The target is a rubrerythrin diiron-binding domain-containing protein from Chloroflexota, and the binder is an 87-residue helical minibinder.

Target sequence: MTNQVESALKALEDAKCLEQEGQDFYQRAAQRTGSETGKEVFLSLLRDEVMHQRLIQRQIDQLSSEGTWAELPESGMETCDLNEDIFPQGRQGLEKAVHADITEAEALIVAMEFETKGYDLYRREAKAATDPLARATYEFLATQERMHFDLLMANYEAMVHYGGWAG

Starting binder sequence: MESSEEKAEKVIKEILEETKDMDRSEMFRYIGRELRKYPSPSNIPALKAFLRVLYKRYKEDQDKDDDPLFRLMYVYVYVFDRLIELR

Predicted complex (target, then binder):
């Protein structure tokens, strides 16, 4: 019992550290990005990372004080479903063409690497979880990381092909 | 003569089949070795064909199993890193 709570807290602290690293990265990427569309891409990811950290902190606090996992908030259980048509429908959200910035392309690749590491962490924790609320928490986070990867990949593809951001 | 897309299909398929039973260390080493053989970083048309095939497979495999999806994400990142190094 105490062992299970300690192990769960260790995993959540690792998750919190990952989300904090993401916030630092996305804040800096947004500051360095010259495109307004690109800034908004990174700022939207930053806002999601802040929400993820709050979710994780809630679970840490609940486990520390009650020894149980908290239910996900109803609004927080909805996946953020960015319209998948953003990318295949011919770049309607694409702003004026800008030459691919090597710094912006590098930021997108580092971001995709970061989201890949997060996805792997959360999918493994979800599979290992025995508590249904723990599993739901990690499944939600894994889904969020995958959606982030998809958005980043689409923007990288747009940048390579057209020199602009997809949004 | 084999097209760039046909070659990319073979390489990606082999990576997925060979790595399914590997631990993560073995998987990363295997993928790195195979991707150093093809596509060459200096062959931009081959690299672009590889990315197109990879994207197609990634979208096709999304619903089946988290592990192939993770491996495709990793291949994607590795290939993109090599593209940046050319710049």
């Amino acid at each position: 019992m105490t062992n299970q709570v300690e192990s769960a807290l260790k995993a959540l602290e690792d998750a919190k550290c990952l989300e904090q690293e993401g916030q630092d990265f996305y804040q800096r990427a947004a500051q360095r990005t010259g495109s307004e569309t690109g800034k908004e891409v990174f700022l939207s990811l930053l806002r999601d990372e802040v929400m993820h950290q709050r979710l994780i902190q809630r679970q840490i606090d609940q486990l520390s004080s009650e020894g149980t996992w908290a239910e996900l908030p109803e609004s927080g259980m909805e996946t953020c479903d960015l319209n998948e048509d953003i990318f295949p429908q011919g770049r309607q959200g694409l702003e004026k063409a800008v030459h691919a910035d090597i710094t912006e392309a590098e930021a997108l690749i580092v971001a995709m690497e970061f989201e890949t590491k997060g996805y792997d962490l959360y999918r493994r924790e979800a599979k290992a979880a025995t508590d249904p609320l723990a599993r739901a928490t990690y499944e939600f986070l894994a889904t969020q990381e995958r959606m982030h990867f998809d958005l980043l990949m689409a923007n990288y593809e747009a940048m390579v092909h057209y020199g602009g951001w997809a949004g | 003569m084999e097209s760039s897309e046909e070659k990319a299909e073979k390489v990606i398929k082999e990576i997925l089949e060979e790595t399914k039973d590997m631990d993560r260390s073995e998987m990363f080493r295997y993928i790195g070795r195979e991707l150093r053989k093809y596509p060459s970083p200096s062959n931009i048309p081959a690299l672009k064909a590889f990315l197109r095939v990879l994207y197609k497979r990634y979208k096709e495999d999304q619903d089946k199993d988290d592990d192939p999806l993770f491996r495709l994400m990793y291949v994607y990142v590795y290939v993109f890193d090599r593209l940046i190094e050319l710049r």

In its modelled pose the binder lies against a helical face of the target, with most of its contacts coming from its fourth helix. There, binder Phe70 and Met73 pack around target Thr116, Tyr119 and Phe149, Val77 and Phe80 cover Met112, and Ile84 rests on Ala105 and Glu106. Helix 3 adds Tyr55 and Tyr58, which pack on Met153. Charge frames this greasy strip: binder Arg24 pairs with target Asp120, and binder Asp67 with target Arg123. Every pose and every verdict below is computed; no measured affinity supports any of them. Each mutant is built from the best design so far, the incumbent, and takes its place only if it ranks higher.

Met73His, a single replacement on helix 4, underperforms the starting design in silico by a wide margin. Met73 packs on target Thr116, Tyr119 and Phe149; the model places the histidine without confidence, so its contacts cannot be read. A likely reason is polarity, since histidine is a poorer match than methionine for a largely nonpolar, aromatic site. The starting design remains the incumbent.

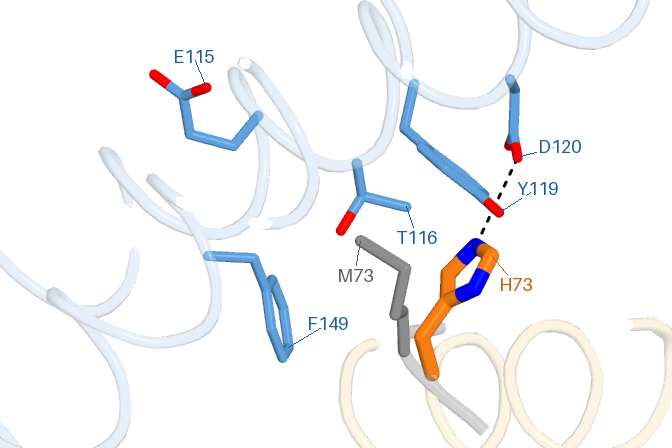
Met73His, with the old side chain in gray, the new one in orange, and target residues Glu115, Thr116, Tyr119, Asp120 and Phe149 in blue. Each close-up shows one of several predicted models, with close polar atoms joined by dashes; a bond that most other predictions lack is treated as absent in the text.

Glu85Lys, near the end of helix 4, is predicted to be strongly beneficial and becomes the incumbent. Glu85 has no steady contact with the target, whereas Lys85 packs on target Glu106 and forms a salt bridge with it. Reversing the charge probably helps because it places a positive group beside an acid. The pose also shifts: binder Lys48 and Leu51 now pack on Val160, the backbone of Lys48 hydrogen-bonds to His161, and Arg24 is no longer close to target Arg124. In exchange, Tyr58 loses Met153 and Leu69 loses Arg146.

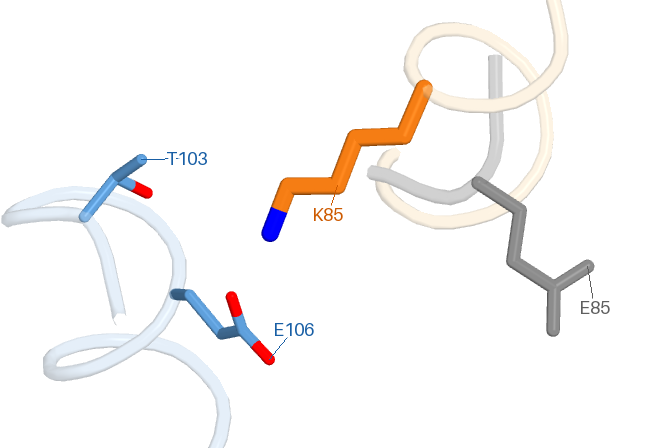
Glu85Lys, shown with target residues Thr103 and Glu106.

Arg24Leu/Tyr58Arg/Ile84Met comes out far behind the incumbent in the prediction and is dropped. Arg24 hydrogen-bonds to target Thr116 and pairs with Asp120; Tyr58 hydrogen-bonds to Arg146 and Asp150 and packs on both and on Phe149; Ile84 now only grazes Tyr156. None of the new side chains is placed reliably. Leucine cannot replace the charge that meets Asp120, which may contribute, but the three replacements cannot be separated.

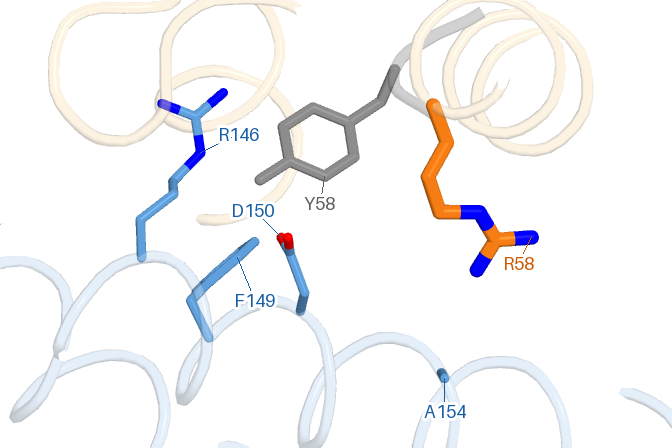
Tyr58Arg laid onto the earlier design's pose, with target residues Arg146, Phe149, Asp150 and Ala154.

With Arg24Thr/Asp65Tyr, the replacements are expected to hurt badly, and the incumbent stands. Arg24 is again the partner of target Thr116 and Asp120, while Asp65, in the loop before helix 4, forms a salt bridge with target Arg123. The mutant has no dependable pose. Both replacements remove a charge that faces its opposite on the target, a plausible cause, though their shares are unknown.

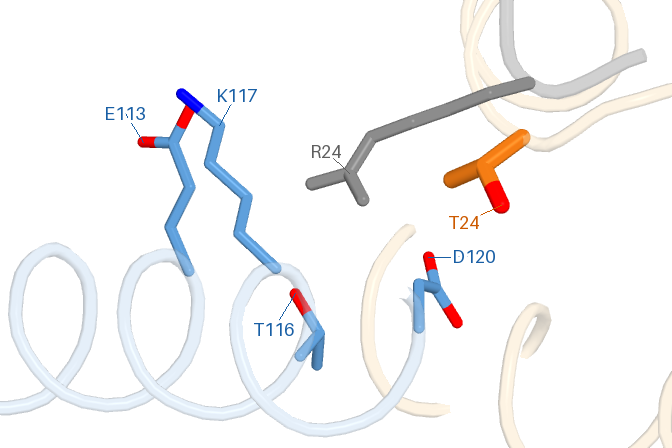
Arg24Thr laid onto the earlier design's pose, with target residues Glu113, Thr116, Lys117 and Asp120.

The mutant Leu51Gln/Arg52Tyr/Phe70Leu is predicted to be severely deleterious, so nothing is carried forward. In the incumbent, Leu51 packs on target Val160 and His161. Its neighbor Arg52 pairs with Glu157, packs on His161 and hydrogen-bonds to Tyr162. Phe70 sits among Thr116, Tyr119, Arg146 and Phe149. The new contacts are too uncertain to describe. Tyrosine at 52 has no positive charge to offer Glu157, one possible reason among three confounded changes.

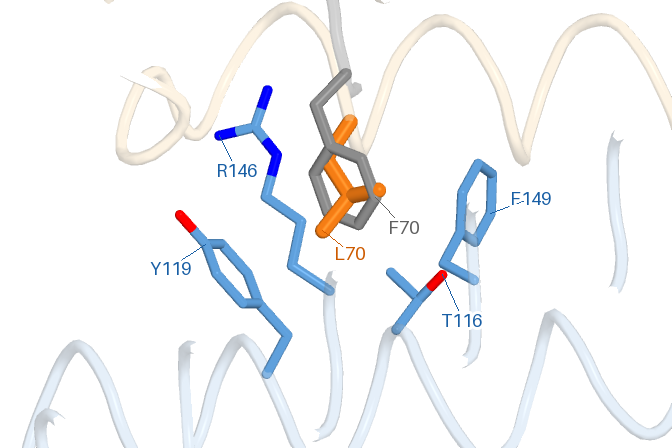
Phe70Leu, shown with target residues Thr116, Tyr119, Arg146 and Phe149.

Arg24Lys/Arg52Val/Gln62Ser underperforms the incumbent in silico, again by a large margin, and is set aside. Lysine keeps the positive charge at 24, so charge loss there cannot be the explanation. Valine at 52 does lose the charge that meets target Glu157, which may matter more. Gln62 has no steady target contact to lose. As the mutant's pose is not trustworthy, the blame stays unassigned.

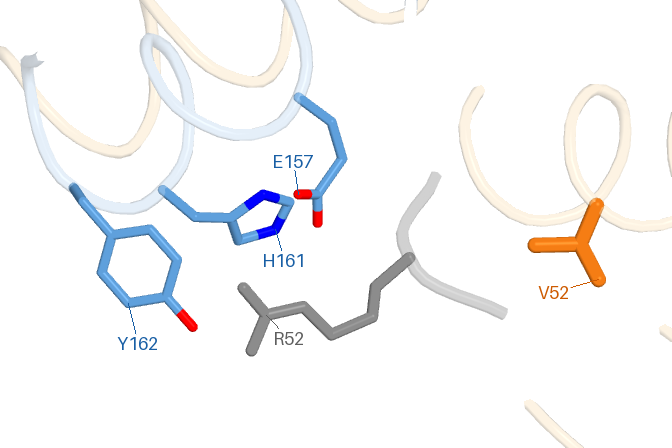
Arg52Val laid onto the earlier design's pose, with target residues Glu157, His161 and Tyr162.

Phe80Tyr, a lone replacement on helix 4, is predicted to be neutral, and the incumbent is kept. Phe80 packs on target Tyr156 and Val160; Tyr80 keeps Val160 but loses Tyr156, and no new hydrogen bond appears. The two side chains share an aromatic ring, which probably explains why the exchange is harmless.

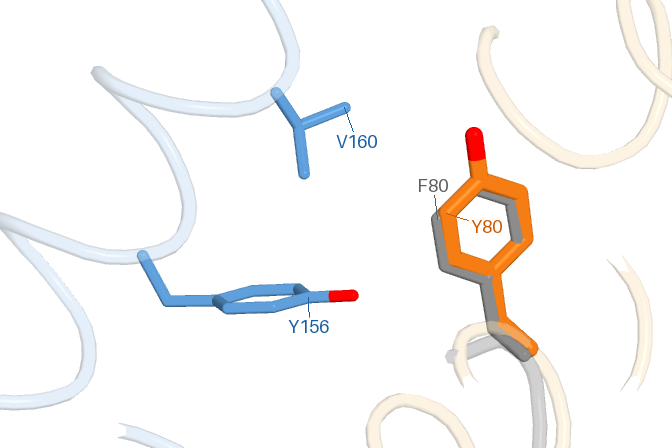
Phe80Tyr, shown with target residues Tyr156 and Val160.

Tyr58Asp/Tyr74Thr is expected to hurt, and severely; the incumbent does not change. Tyr58 bonds to target Arg146 and Asp150 and packs against Phe149, while Tyr74 packs on Thr116 and Phe149. The replacements have no reliable placement. Both remove an aromatic ring next to Phe149, a reasonable explanation that still leaves open which loss costs more.

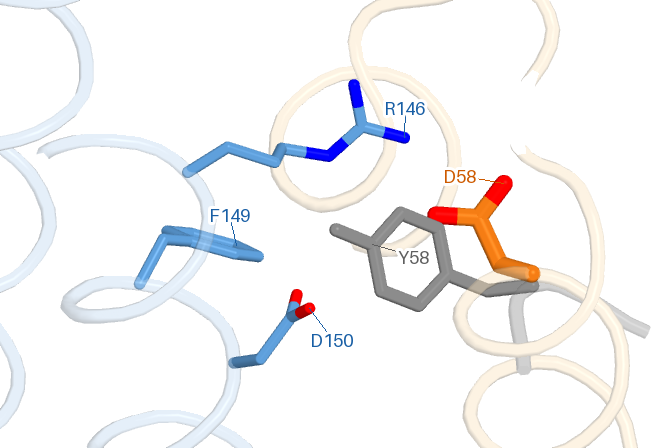
Tyr58Asp laid onto the earlier design's pose, with target residues Arg146, Phe149 and Asp150.

Met73Arg comes out far behind in the prediction and is not kept. In the shifted pose, Met73 packs on target Phe149 and Met153, and the arginine cannot be placed with confidence. This is a single replacement, so the result belongs to position 73: a charged side chain probably suits this nonpolar pair poorly, much as histidine seemed to suit the earlier pose.

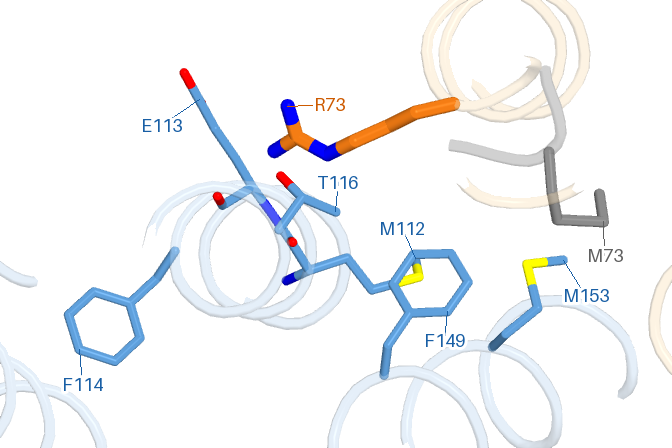
Met73Arg laid onto the earlier design's pose, with target residues Met112, Glu113, Phe114, Thr116, Phe149 and Met153.

Val77Ile, one turn further along helix 4, is predicted to be markedly harmful, leaving the incumbent in place. Yet Ile77 holds on to target Met153 and Tyr156 and adds Ile109 and Met112. The listed contacts therefore do not explain the verdict; they show only that more contact need not mean a better prediction.

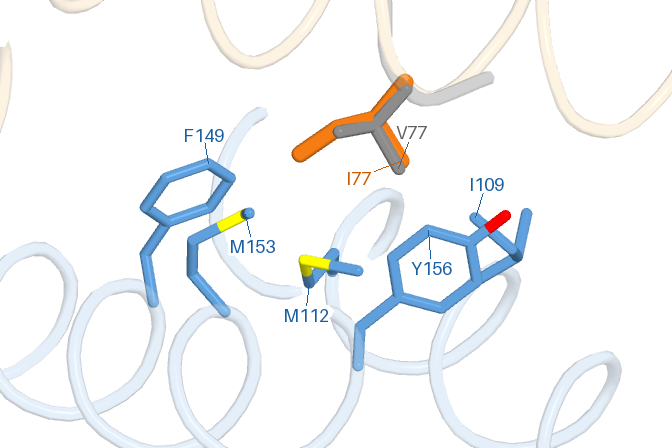
Val77Ile, shown with target residues Ile109, Met112, Phe149, Met153 and Tyr156.

Asp66Trp/Phe70Val underperforms in silico by a wide margin, and the incumbent holds. Loop residue Asp66 has no steady contact with the target, whereas Phe70 packs on Thr116, Tyr119, Arg146 and Phe149. The new pose is unreliable. Valine is smaller than phenylalanine and lacks its ring, so it may fill this site poorly, but the tryptophan could also be at fault.

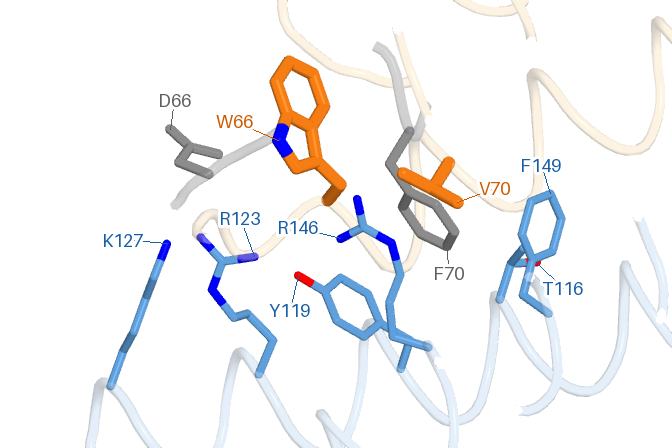
Asp66Trp/Phe70Val laid onto the earlier design's pose, with target residues Thr116, Tyr119, Arg123, Lys127, Arg146 and Phe149.

Arg71His/Asp81His is predicted to be plainly helpful, and both histidines pass into the new incumbent. Arg71 has no steady contact, and His71 makes only slight contact with target Asp120. Asp81 packs on Ile109 and Tyr156 and hydrogen-bonds to Tyr156; His81 keeps all of this, adds packing on Ala105 and Glu106, and hydrogen-bonds to Glu106. Removing an acid from beside Glu106 probably helps, though the pair was tested only together. Elsewhere, Asp65 gains a backbone hydrogen bond to Arg123, Asp67 reaches Tyr119, Val77 reaches Ile109, and Leu51 loses His161.

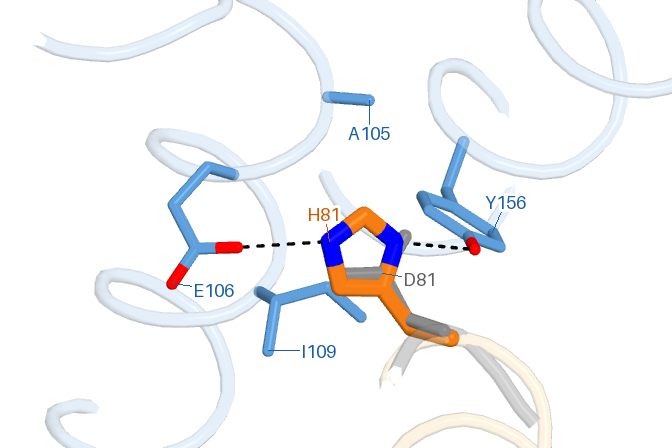
Asp81His, shown with target residues Ala105, Glu106, Ile109 and Tyr156.

The triple mutant Glu5Leu/Lys64Pro/Val77Ala is predicted to be strongly deleterious and is discarded. Glu5 has no steady target contact, and Lys64 merely brushes Tyr119, Arg146 and Asp150. Val77 is the well-buried one of the three, packing on Ile109, Met112, Met153 and Tyr156. Alanine offers less nonpolar surface there, a possible cause, but the pose is uncertain and the changes are confounded.

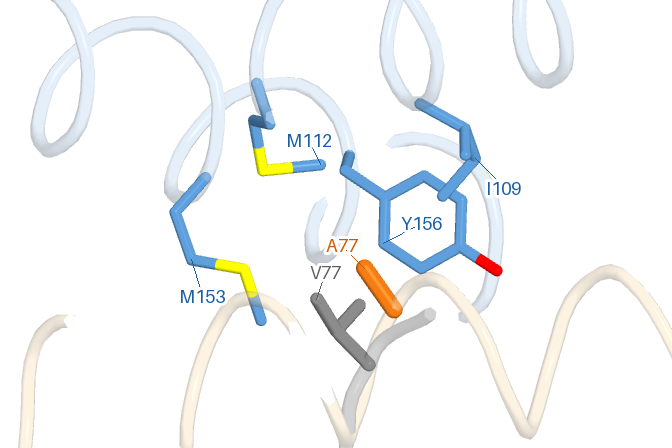
Val77Ala, shown with target residues Ile109, Met112, Met153 and Tyr156.

Ile31Val/Ala46Leu/Leu54Met comes out plainly ahead in the prediction, and all three replacements join the incumbent. None of these positions, on helices 2 and 3, has a steady target contact before or after, so direct contact does not explain the gain. Other residues do change: Leu51 now packs on target Tyr156, and His71 packs on Asp120 and hydrogen-bonds to it, while Asp65 loses its backbone hydrogen bond to Arg123.

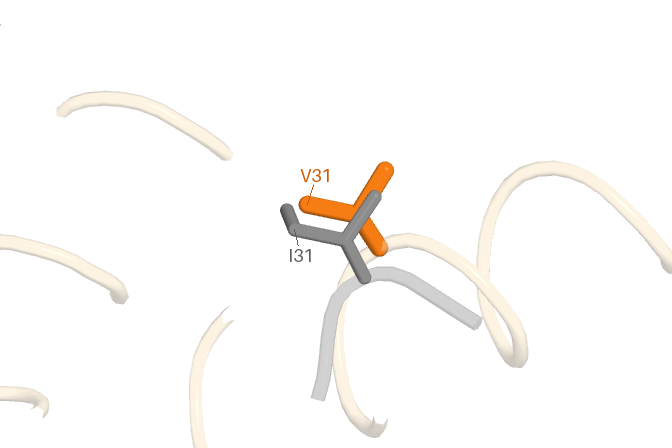
Ile31Val, a position with no target residue close enough to be drawn.

His71Met/Val77Ala is expected to hurt greatly, and the incumbent is retained. His71 has its hydrogen bond and packing with target Asp120 to lose, and Val77 its four nonpolar and aromatic neighbors. The mutant's pose cannot be trusted. Methionine is less polar than histidine and a weaker partner for an acid, which may contribute alongside the alanine.

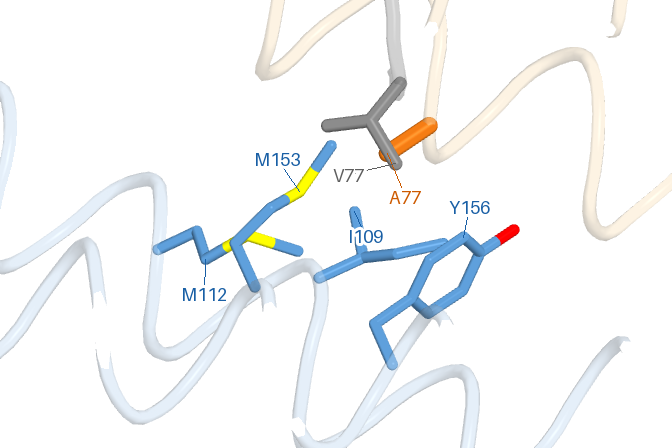
Val77Ala, in the mutant that also carries His71Met, shown with target residues Ile109, Met112, Met153 and Tyr156.

Asp67Asn/Phe70Trp/Lys85Ala is predicted to be deleterious, plainly rather than drastically, and is not adopted. Trp70 keeps all four of Phe70's target neighbors. Asn67, however, loses Tyr119 and the salt bridges with Arg123 and Lys127, and Ala85 loses the one with Glu106. These lost charge pairs are the likeliest reason, though the trio cannot be divided. Tyr58 also loses its hydrogen bond to Arg146, and Val77 its packing on Met112, while the backbone of Gln62 gains a hydrogen bond to Arg146.

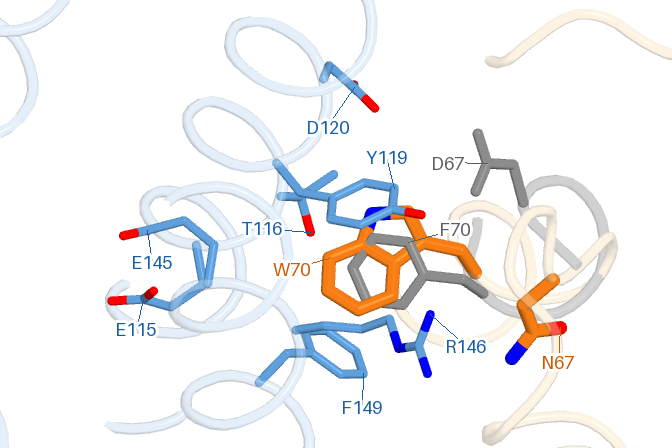
Asp67Asn/Phe70Trp, shown with target residues Glu115, Thr116, Tyr119, Asp120, Glu145, Arg146 and Phe149.

The best design overall is therefore the incumbent carrying Glu85Lys, Arg71His/Asp81His and Ile31Val/Ala46Leu/Leu54Met, predicted to be a large improvement on the start.

Final binder sequence: MESSEEKAEKVIKEILEETKDMDRSEMFRYVGRELRKYPSPSNIPLLKAFLRVMYKRYKEDQDKDDDPLFHLMYVYVYVFHRLIKLR

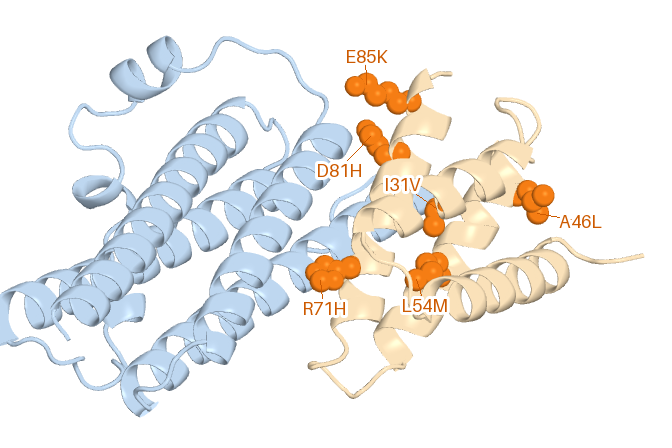
The whole final complex, with the target in pale blue, the binder in pale orange, and the side chains that differ from the start as orange spheres.

What the predictions favor on this target is a nonpolar, partly aromatic strip bordered by well-matched charges. Within the strip, position 73 wants methionine: histidine and arginine, each tried alone, both fall far behind. Position 77 wants valine; isoleucine alone is strongly disfavored, and alanine appears only in failing combinations. Position 80 accepts phenylalanine or tyrosine. Position 70 seems to want an aromatic ring near target Tyr119 and Phe149, and tyrosines look right at 58 and 74, but these three were changed only in company.

Around the strip, lysine at 85 to meet target Glu106 has the clearest support. Arginine at 24 for Asp120, arginine at 52 for Glu157, and aspartates at 65 and 67 for Arg123 fit the same logic, with less certainty because their replacements were always combined with others. Histidines at 71 and 81 are favored as a pair. The predictions advise against polar or charged groups at 73, against resizing Val77, and against giving up charges that already face their opposites. They also suggest that positions away from the interface deserve attention, even when the contacts cannot say why.